Mutating a minibinder against a DUF1836 protein

The target is a DUF1836 domain-containing protein from Mycoplasmatota, possibly a single domain of it: MDSEIQKWINKIEHIKLPRWEELPDIELYSEQVIHYVNQHLGYIFIDHEDIKDSFVTPSMINNYVKHKIMTPPIKKKYKRSHIAFIITITILKQVGSLNDVQKGIIHLTSVYGKVDAYNTFIDFLEQSLLSAVSELKGKPNITYYSKPVSIDLLPLKTATIAFSSIMLSSYLFSKLDIKNT

The starting binder is a 73-residue miniprotein: RKTRQERRDERLERKLMRVLLRLIQVDPRDEAEQRRLEAEGDRIARKASKKVRRRFDRQLRKLLRQFRAARAQ

Predicted starting complex, target first:
Amino acid sequence: MDSEIQKWINKIEHIKLPRWEELPDIELYSEQVIHYVNQHLGYIFIDHEDIKDSFVTPSMINNYVKHKIMTPPIKKKYKRSHIAFIITITILKQVGSLNDVQKGIIHLTSVYGKVDAYNTFIDFLEQSLLSAVSELKGKPNITYYSKPVSIDLLPLKTATIAFSSIMLSSYLFSKLDIKNT
Amino acid sequence: RKTRQERRDERLERKLMRVLLRLIQVDPRDEAEQRRLEAEGDRIARKASKKVRRRFDRQLRKLLRQFRAARAQ
Repeated sequence: MDSEIQKWINKIEHIKLPRWEELPDIELYSEQVIHYVNQHLGYIFIDHEDIKDSFVTPSMINNYVKHKIMTPPIKKKYKRSHIAFIITITILKQVGSLNDVQKGIIHLTSVYGKVDAYNTFIDFLEQSLLSAVSELKGKPNITYYSKPVSIDLLPLKTATIAFSSIMLSSYLFSKLDIKNT
Repeated sequence: RKTRQERRDERLERKLMRVLLRLIQVDPRDEAEQRRLEAEGDRIARKASKKVRRRFDRQLRKLLRQFRAARAQ
């Protein structure tokens, strides 16, 4: 294992992603939102250099507002609900169609409320990243699907597992030595 | 094969879904913004078939219950 992946393993083993109550309670300009999200969630990506620049960008935020997926900021400032939405949709759209992700957000929010739905998403995201670390360490205990969830939560659980799995697969394929094979 | 009404319903359902997504982002205490988004949704839903309107009304009612519960805390 190279030093980059080992640094990532160390960060995920101490993972603590912000829950709803820990998101900024003050209104932020878009640049501050981008900085906050990248600072507090950027390390979930194995390759910071390439992924950090594309995780959350100004154009992404502008497109969410332009296409009426997100409410516009008031006086160019964003609230806690905007930040939670940006985090959720930006991660989940990498593993599902935007239409399906939107349906899922609406359904889970209607059943659990947005605070509990968001916190559950973060819980599953952390669990999926820890499971990816277990795979890298060659541990026999596979935890991805070991804990049952209600059918309403299964789409969210599987989506977060898919996110961590696609990221890990992409990294591992990029490290194959083409010259020796 | 999709009919003309089915294509219209699909377009209107996407718009209604975006109204619901924006509603989720509104502060539960901001009743004025909630009512504005409800009015936008109702205007779009009136153009849709009964099936789409009933689905939207059901989804909206569930979300508004969550907002009322959040405000009561």

Every structure here is computed, and every change in binding is a prediction rather than a measurement.

What happens with methionine in place of the binder's Gln66? This glutamine, in helix 3, hydrogen-bonds to the backbone of the target's Ser110, Val111 and Gly113. Predicted affinity decreases, so the starting binder remains the parent sequence, on which the next candidate is built. Methionine packs against the target's Thr109 and Ser110, and the binder's Ile24 loses its hold on target Lys114. Exposed backbone probably needs a polar partner, which methionine cannot supply.

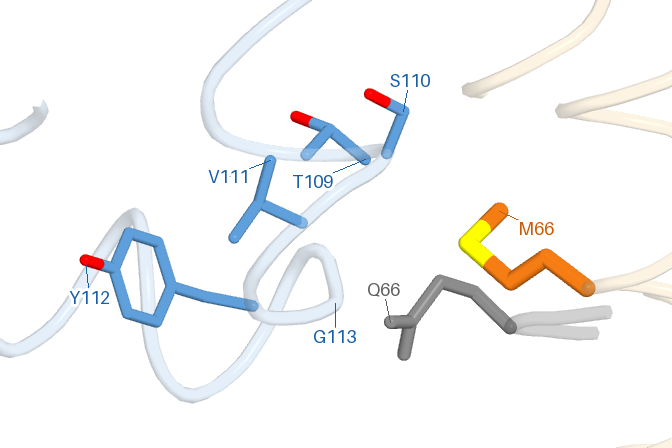
Methionine in place of Gln66 near target Thr109, Ser110, Val111 and Gly113, with the old side chain gray, the new one orange and target residues blue. The close-ups each come from a single predicted structure, whose polar contacts are dashed; the description keeps to bonds found in a majority of the models.

How does arginine fare in place of Gln25? This helix 1 residue hydrogen-bonds to the backbone of the target's Ile69 and Thr71 and rests against its Met70 and Phe85. The candidate is far less likely to bind, by the model, which finds no convincing placement for it. A long, charged side chain may be hard to fit into this partly hydrophobic site.

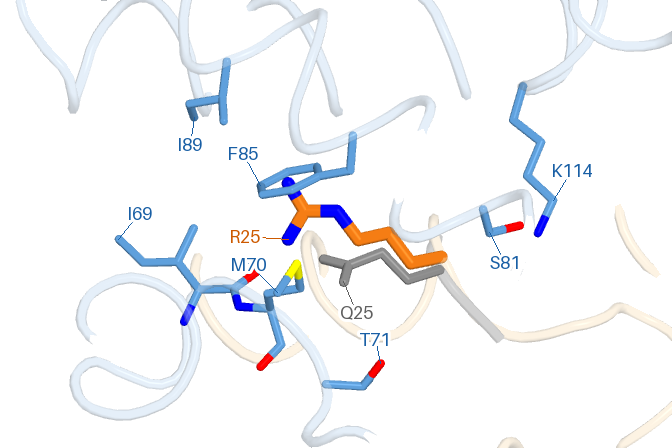
Arginine in place of Gln25, overlaid on the parent's pose, near target Ile69, Met70, Thr71 and Phe85.

What about proline in place of Ile24? The isoleucine, in helix 1, packs against the target's Ile105, Ile106, Thr109 and Lys114, and its backbone hydrogen-bonds to that lysine. The modelled interface deteriorates sharply. The binder sits differently, and proline makes no lasting target contact. The mutation removes a branched hydrophobic side chain and probably distorts the helix too.

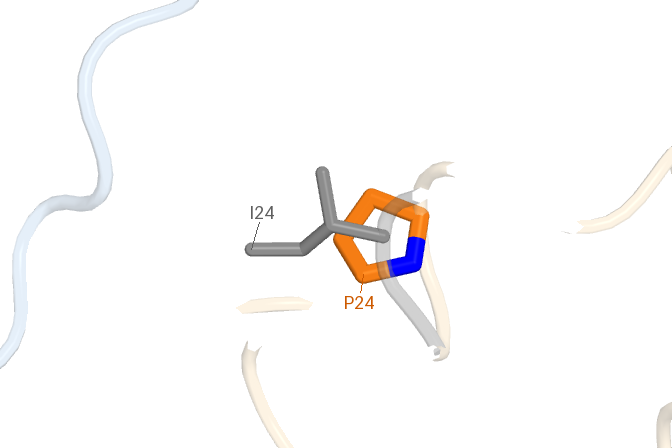
Proline in place of Ile24, with the parent binder overlaid on the candidate's pose.

What follows from leucine in place of Val26, a loop residue whose backbone hydrogen-bonds to the target's Lys114? The candidate comes out behind in the prediction. Leucine only grazes the lysine, and the binder's Ile24 stops packing against it. Since the lost bond came from the backbone, the larger side chain may act by reshaping the loop.

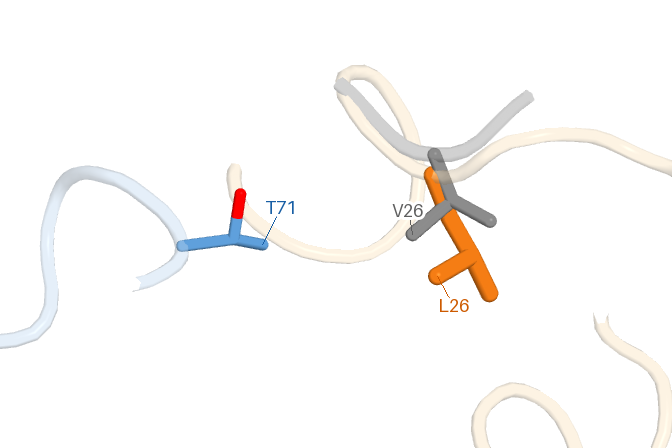
Leucine in place of Val26, near target Thr71.

How does the binder respond to valine in place of Gln25, which bonds to the target's Ile69 and Thr71 backbone? Predicted affinity decreases steeply, and no reliable pose emerges. Valine could in principle pack against the target's Met70 and Phe85, but its side chain cannot hydrogen-bond, a plausible cause of the loss.

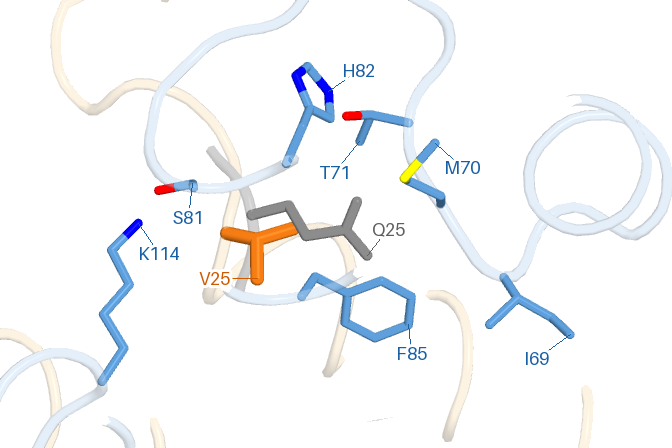
Valine in place of Gln25, overlaid on the parent's pose, near target Ile69, Met70, Thr71 and Phe85.

And tyrosine in place of Gln25, with those same hydrogen bonds at stake? The modelled interface deteriorates, though less than with arginine or valine. The ring packs against the target's Ser81, Phe85 and Ile105, while the binder's Arg22 reaches target Ile69 and its Asp27 forms a salt bridge with target Lys79. These gains seem to repay only part of the lost bonding.

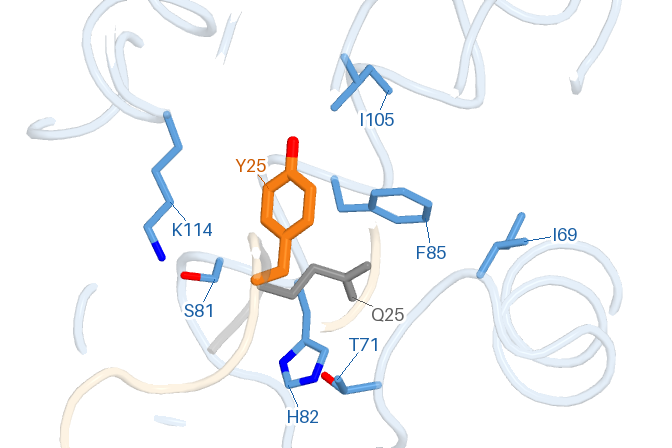
Tyrosine in place of Gln25, near target Ser81, Phe85 and Ile105.

What is the effect of arginine in place of Ile24, which lies against the target's Ile105, Ile106, Thr109 and Lys114? By the model, the candidate is much less likely to bind, and its placement is uncertain. A positive charge probably suits neither the hydrophobic patch nor the adjacent lysine. Like proline, arginine gives up the isoleucine's close fit.

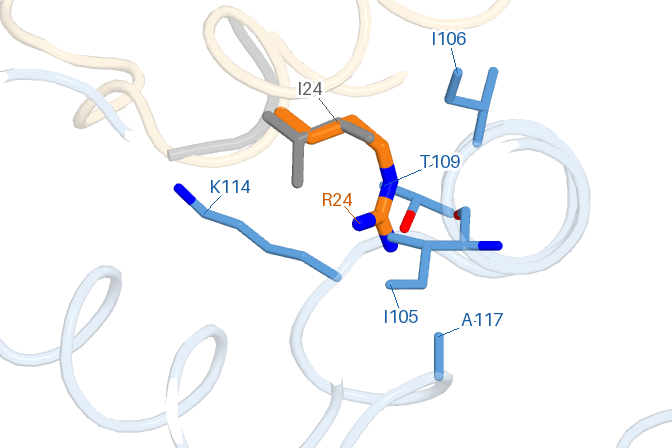
Arginine in place of Ile24, overlaid on the parent's pose, near target Ile105, Ile106, Thr109 and Lys114.

What does aspartate do in place of Gln59, a helix 3 residue with no persistent target contact? Predicted affinity decreases. Aspartate makes no such contact either, so the interface offers no explanation, although this residue is generally less favorable in helices.

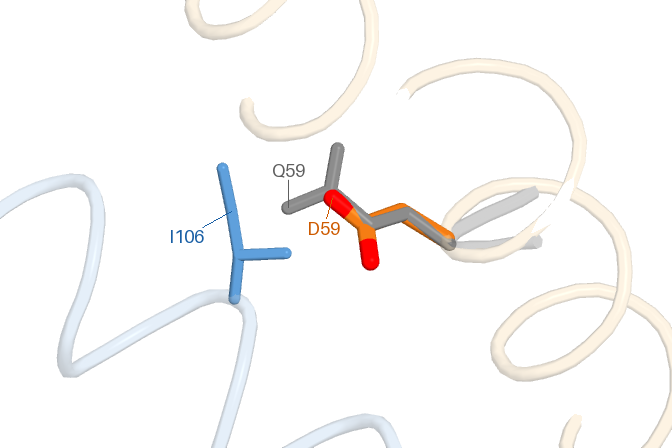
Aspartate in place of Gln59, near target Ile106.

Where does threonine in place of Gln25 lead, given the glutamine's bonds to the target's Ile69 and Thr71? The candidate comes out far behind in the prediction. Threonine keeps the packing on target Met70 and Phe85 and the bond to the Thr71 backbone, but not the bond to Ile69. The binder's Ile24 also stops packing on target Lys114. These changes only partly account for so large a drop.

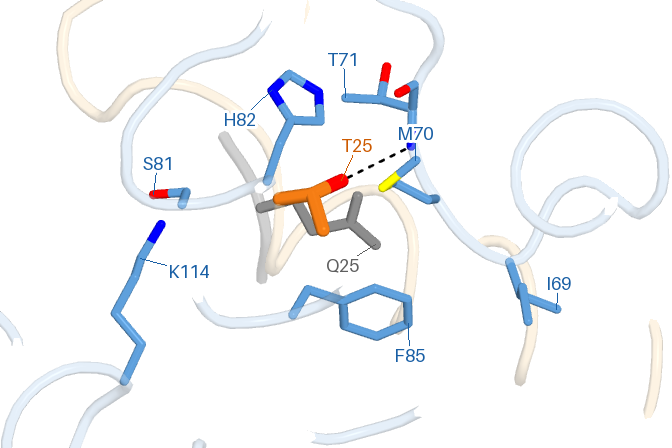
Threonine in place of Gln25, near target Ile69, Met70, Thr71 and Phe85.

What happens with aspartate in place of Pro28, a loop residue that just brushes the target's Lys114? Predicted affinity increases, and this candidate becomes the parent sequence. Asp28 forms a salt bridge with the lysine, and the binder's Phe67 now packs against it too. Pairing opposite charges likely secures a target residue that the binder's backbone already engages.

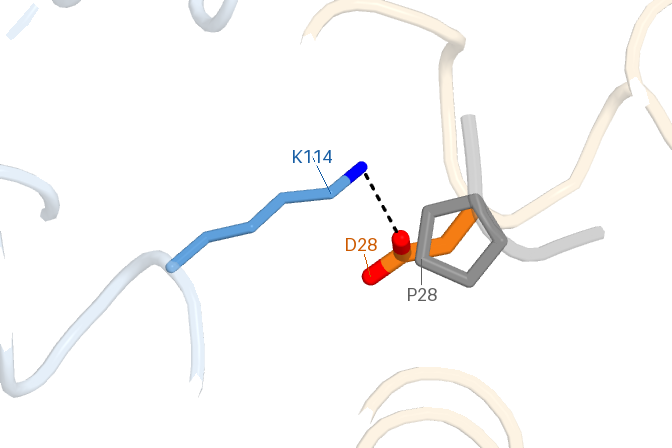
Aspartate in place of Pro28, near target Lys114.

How does lysine fare in place of Leu23, a helix 1 residue that only skims the target's Lys114? The modelled interface deteriorates badly. The new lysine has no stable target contact. The binder's Val26 and Asp28 lose their bonds to target Lys114, and its Lys62 leaves target Ser110. Charge repulsion may contribute, or the leucine may help hold this part of the binder in shape.

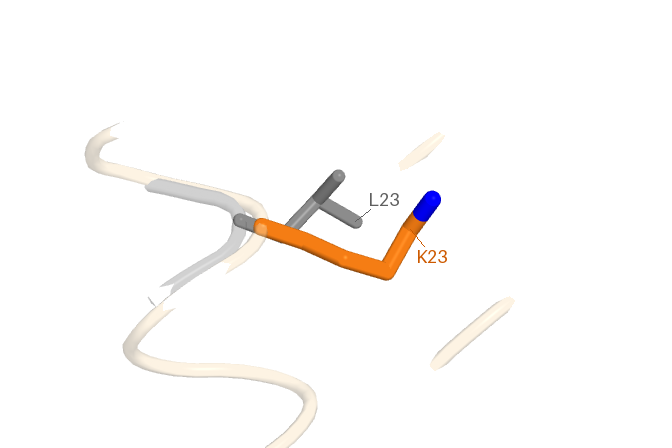
Lysine in place of the binder's Leu23.

What does threonine in place of Gln25 do with Asp28 present? In this parent the glutamine retains its earlier contacts, and its backbone also hydrogen-bonds to the target's Ser81. The candidate comes out ahead in the prediction and becomes the parent sequence, carrying Thr25 and Asp28. Threonine packs on target Met70 and Phe85 and now bonds to both the backbone and side chain of Thr71, while the binder's Arg18 packs on target Lys68. Only Asp28 distinguishes this from the earlier threonine candidate, so its salt bridge may steady the loop enough for the shorter side chain to bond well.

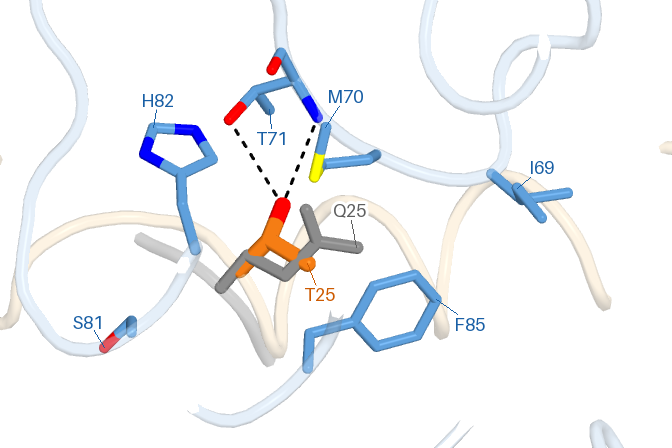
Threonine in place of Gln25 in the Asp28 binder, near target Met70, Thr71 and Phe85.

What about methionine in place of Leu23, at the fringe of the target's Lys114? Predicted affinity is essentially unchanged, and the parent sequence stays. Methionine touches the lysine just as lightly. A flexible hydrophobic side chain of similar size can apparently do the leucine's job.

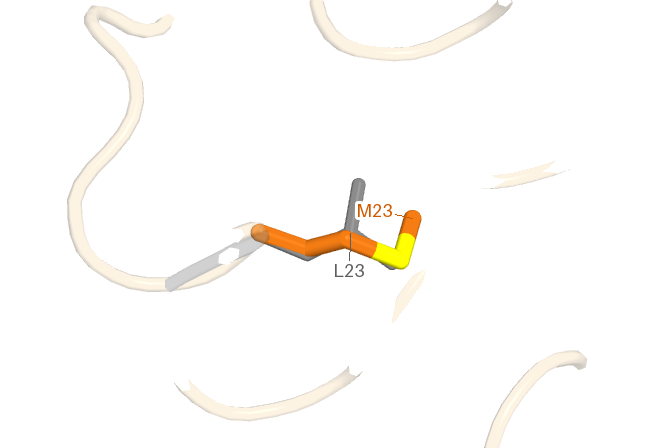
Methionine in place of the binder's Leu23.

What comes of proline in place of Ala48, in a binder loop with no regular target contact? The model makes this candidate less likely to bind. Proline stays off the target too, but the binder's Phe67 loses target Lys114, while its Asp27 gains a salt bridge with target Lys79. Stiffening the loop may reposition helix 3.

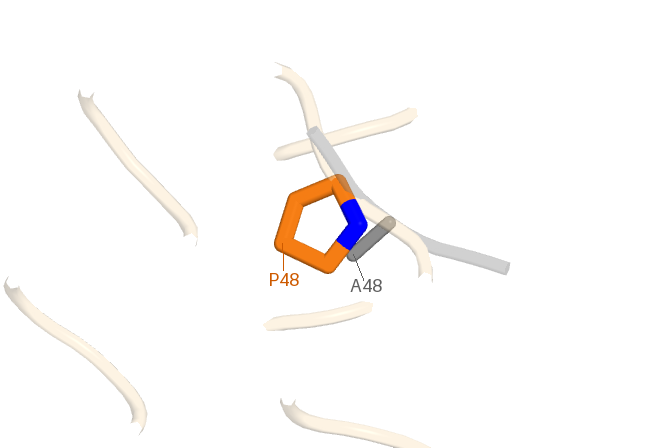
Proline in place of the binder's Ala48.

How does tyrosine do in place of Leu23, which makes only glancing contact with the target's Lys114? Predicted affinity decreases greatly. Tyrosine finds no lasting target partner, and the binder's Thr25 gains a backbone hydrogen bond to target Ser81, which hardly explains a loss. Taken with lysine and methionine, the result suggests that this position tolerates neither charge nor a bulky ring.

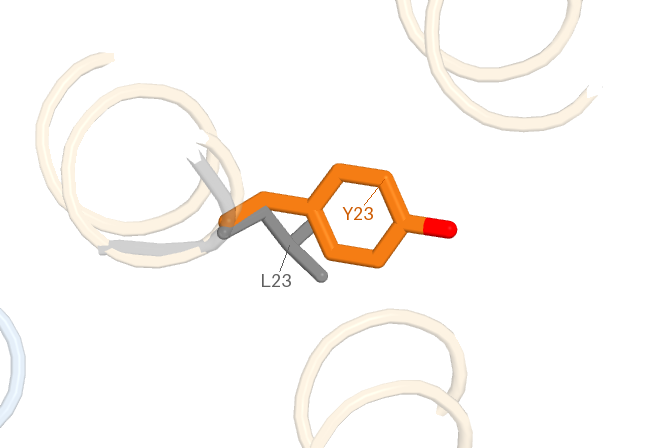
Tyrosine in place of the binder's Leu23.

What is the result of alanine in place of Gly41, a helix 2 residue without steady target contact? The candidate falls far behind in the prediction. Alanine does not engage the target either, so the contacts give no reason. It usually favors helices, but the binder's fold may lack room for a methyl group here.

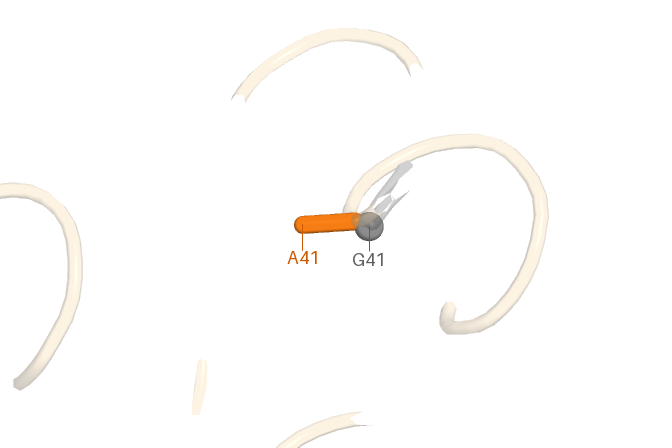
Alanine in place of the binder's Gly41.

What happens with asparagine in place of Glu33, a helix 2 residue lightly touching the target's Thr71? The modelled interface holds about level, and the mutation is not kept. Asparagine grazes the target's Thr71 and Ile74. Neither side chain makes a firm contact, so the charge here probably matters little.

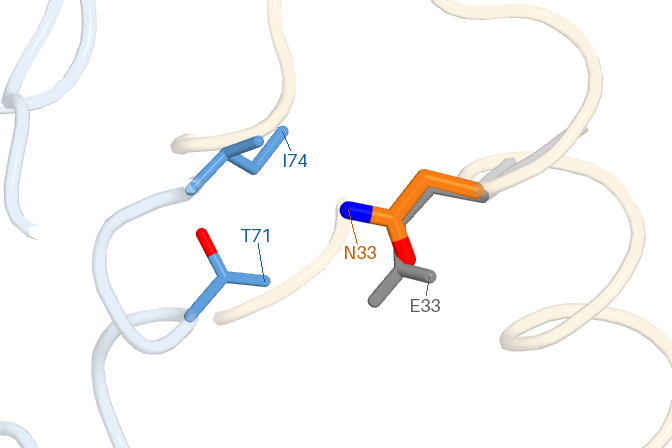
Asparagine in place of Glu33, near target Thr71 and Ile74.

How does the binder take tyrosine in place of Leu20, which packs from helix 1 against the target's Ile106? Predicted affinity decreases sharply. Tyrosine still touches that isoleucine, but the binder shifts, its Ile24 losing target Ile105 and its Thr25 losing the bond to the target's Thr71 side chain. The ring is probably too bulky for this snug contact.

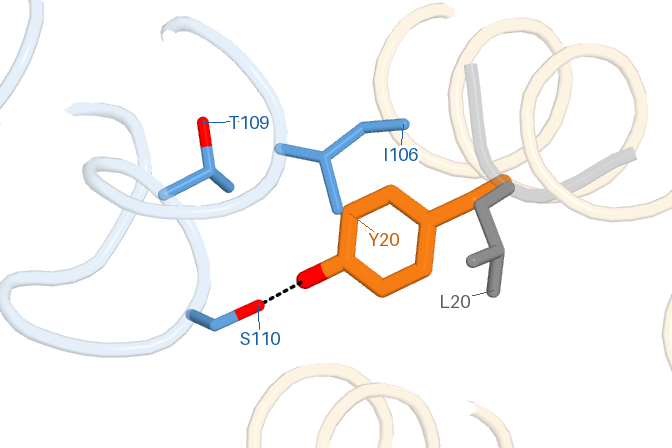
Tyrosine in place of Leu20, near target Ile106, Thr109 and Ser110.

The best design has aspartate in place of Pro28 and threonine in place of Gln25. It comes out far ahead of the starting binder in the prediction, with a confidently modelled interface, and its sequence is: RKTRQERRDERLERKLMRVLLRLITVDDRDEAEQRRLEAEGDRIARKASKKVRRRFDRQLRKLLRQFRAARAQ

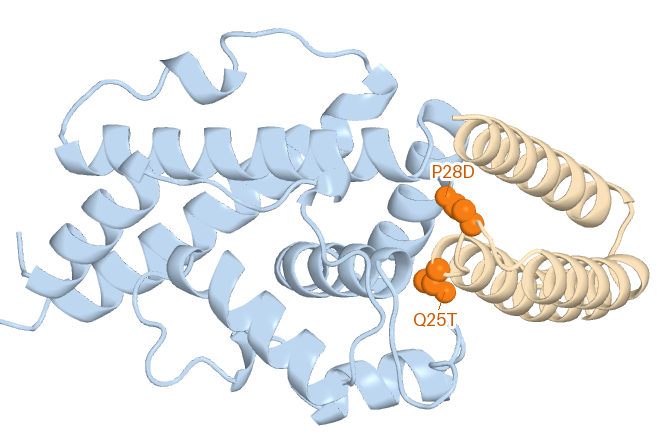
The final complex, with the target pale blue, the binder pale orange and the side chains that differ from the start as orange spheres.

The predictions favor a binder that covers the target's Ile105 and Ile106 with aliphatic side chains. The binder's Met17, Leu20, Leu21 and Ile24 provide this surface, though only positions 20 and 24 are tested. Beside them, the binder's Arg18 and Arg22 lie along the target loop around Lys68, and its Lys62 and Leu63 rest on target Ser110.

Around that center, the model favors specific polar partners. Glutamine at binder position 66 suits the exposed backbone at target Ser110, Val111 and Gly113. Position 25 does best with a side chain that hydrogen-bonds to target Thr71 while packing on Met70 and Phe85, with threonine preferred to glutamine only once Asp28 is present. The target's Lys114 is best served by that aspartate, backbone bonds from the binder's Ile24 and Val26, and packing from its Phe67.

In the binder, the predictions argue against tyrosine at 20 or 23, positive charge at 23, 24 or 25, valine or tyrosine at 25, leucine at 26, methionine at 66 and proline at 24 or 48. They also favor keeping Gly41 and Gln59, which matter to modelled binding despite having no steady hold on the target.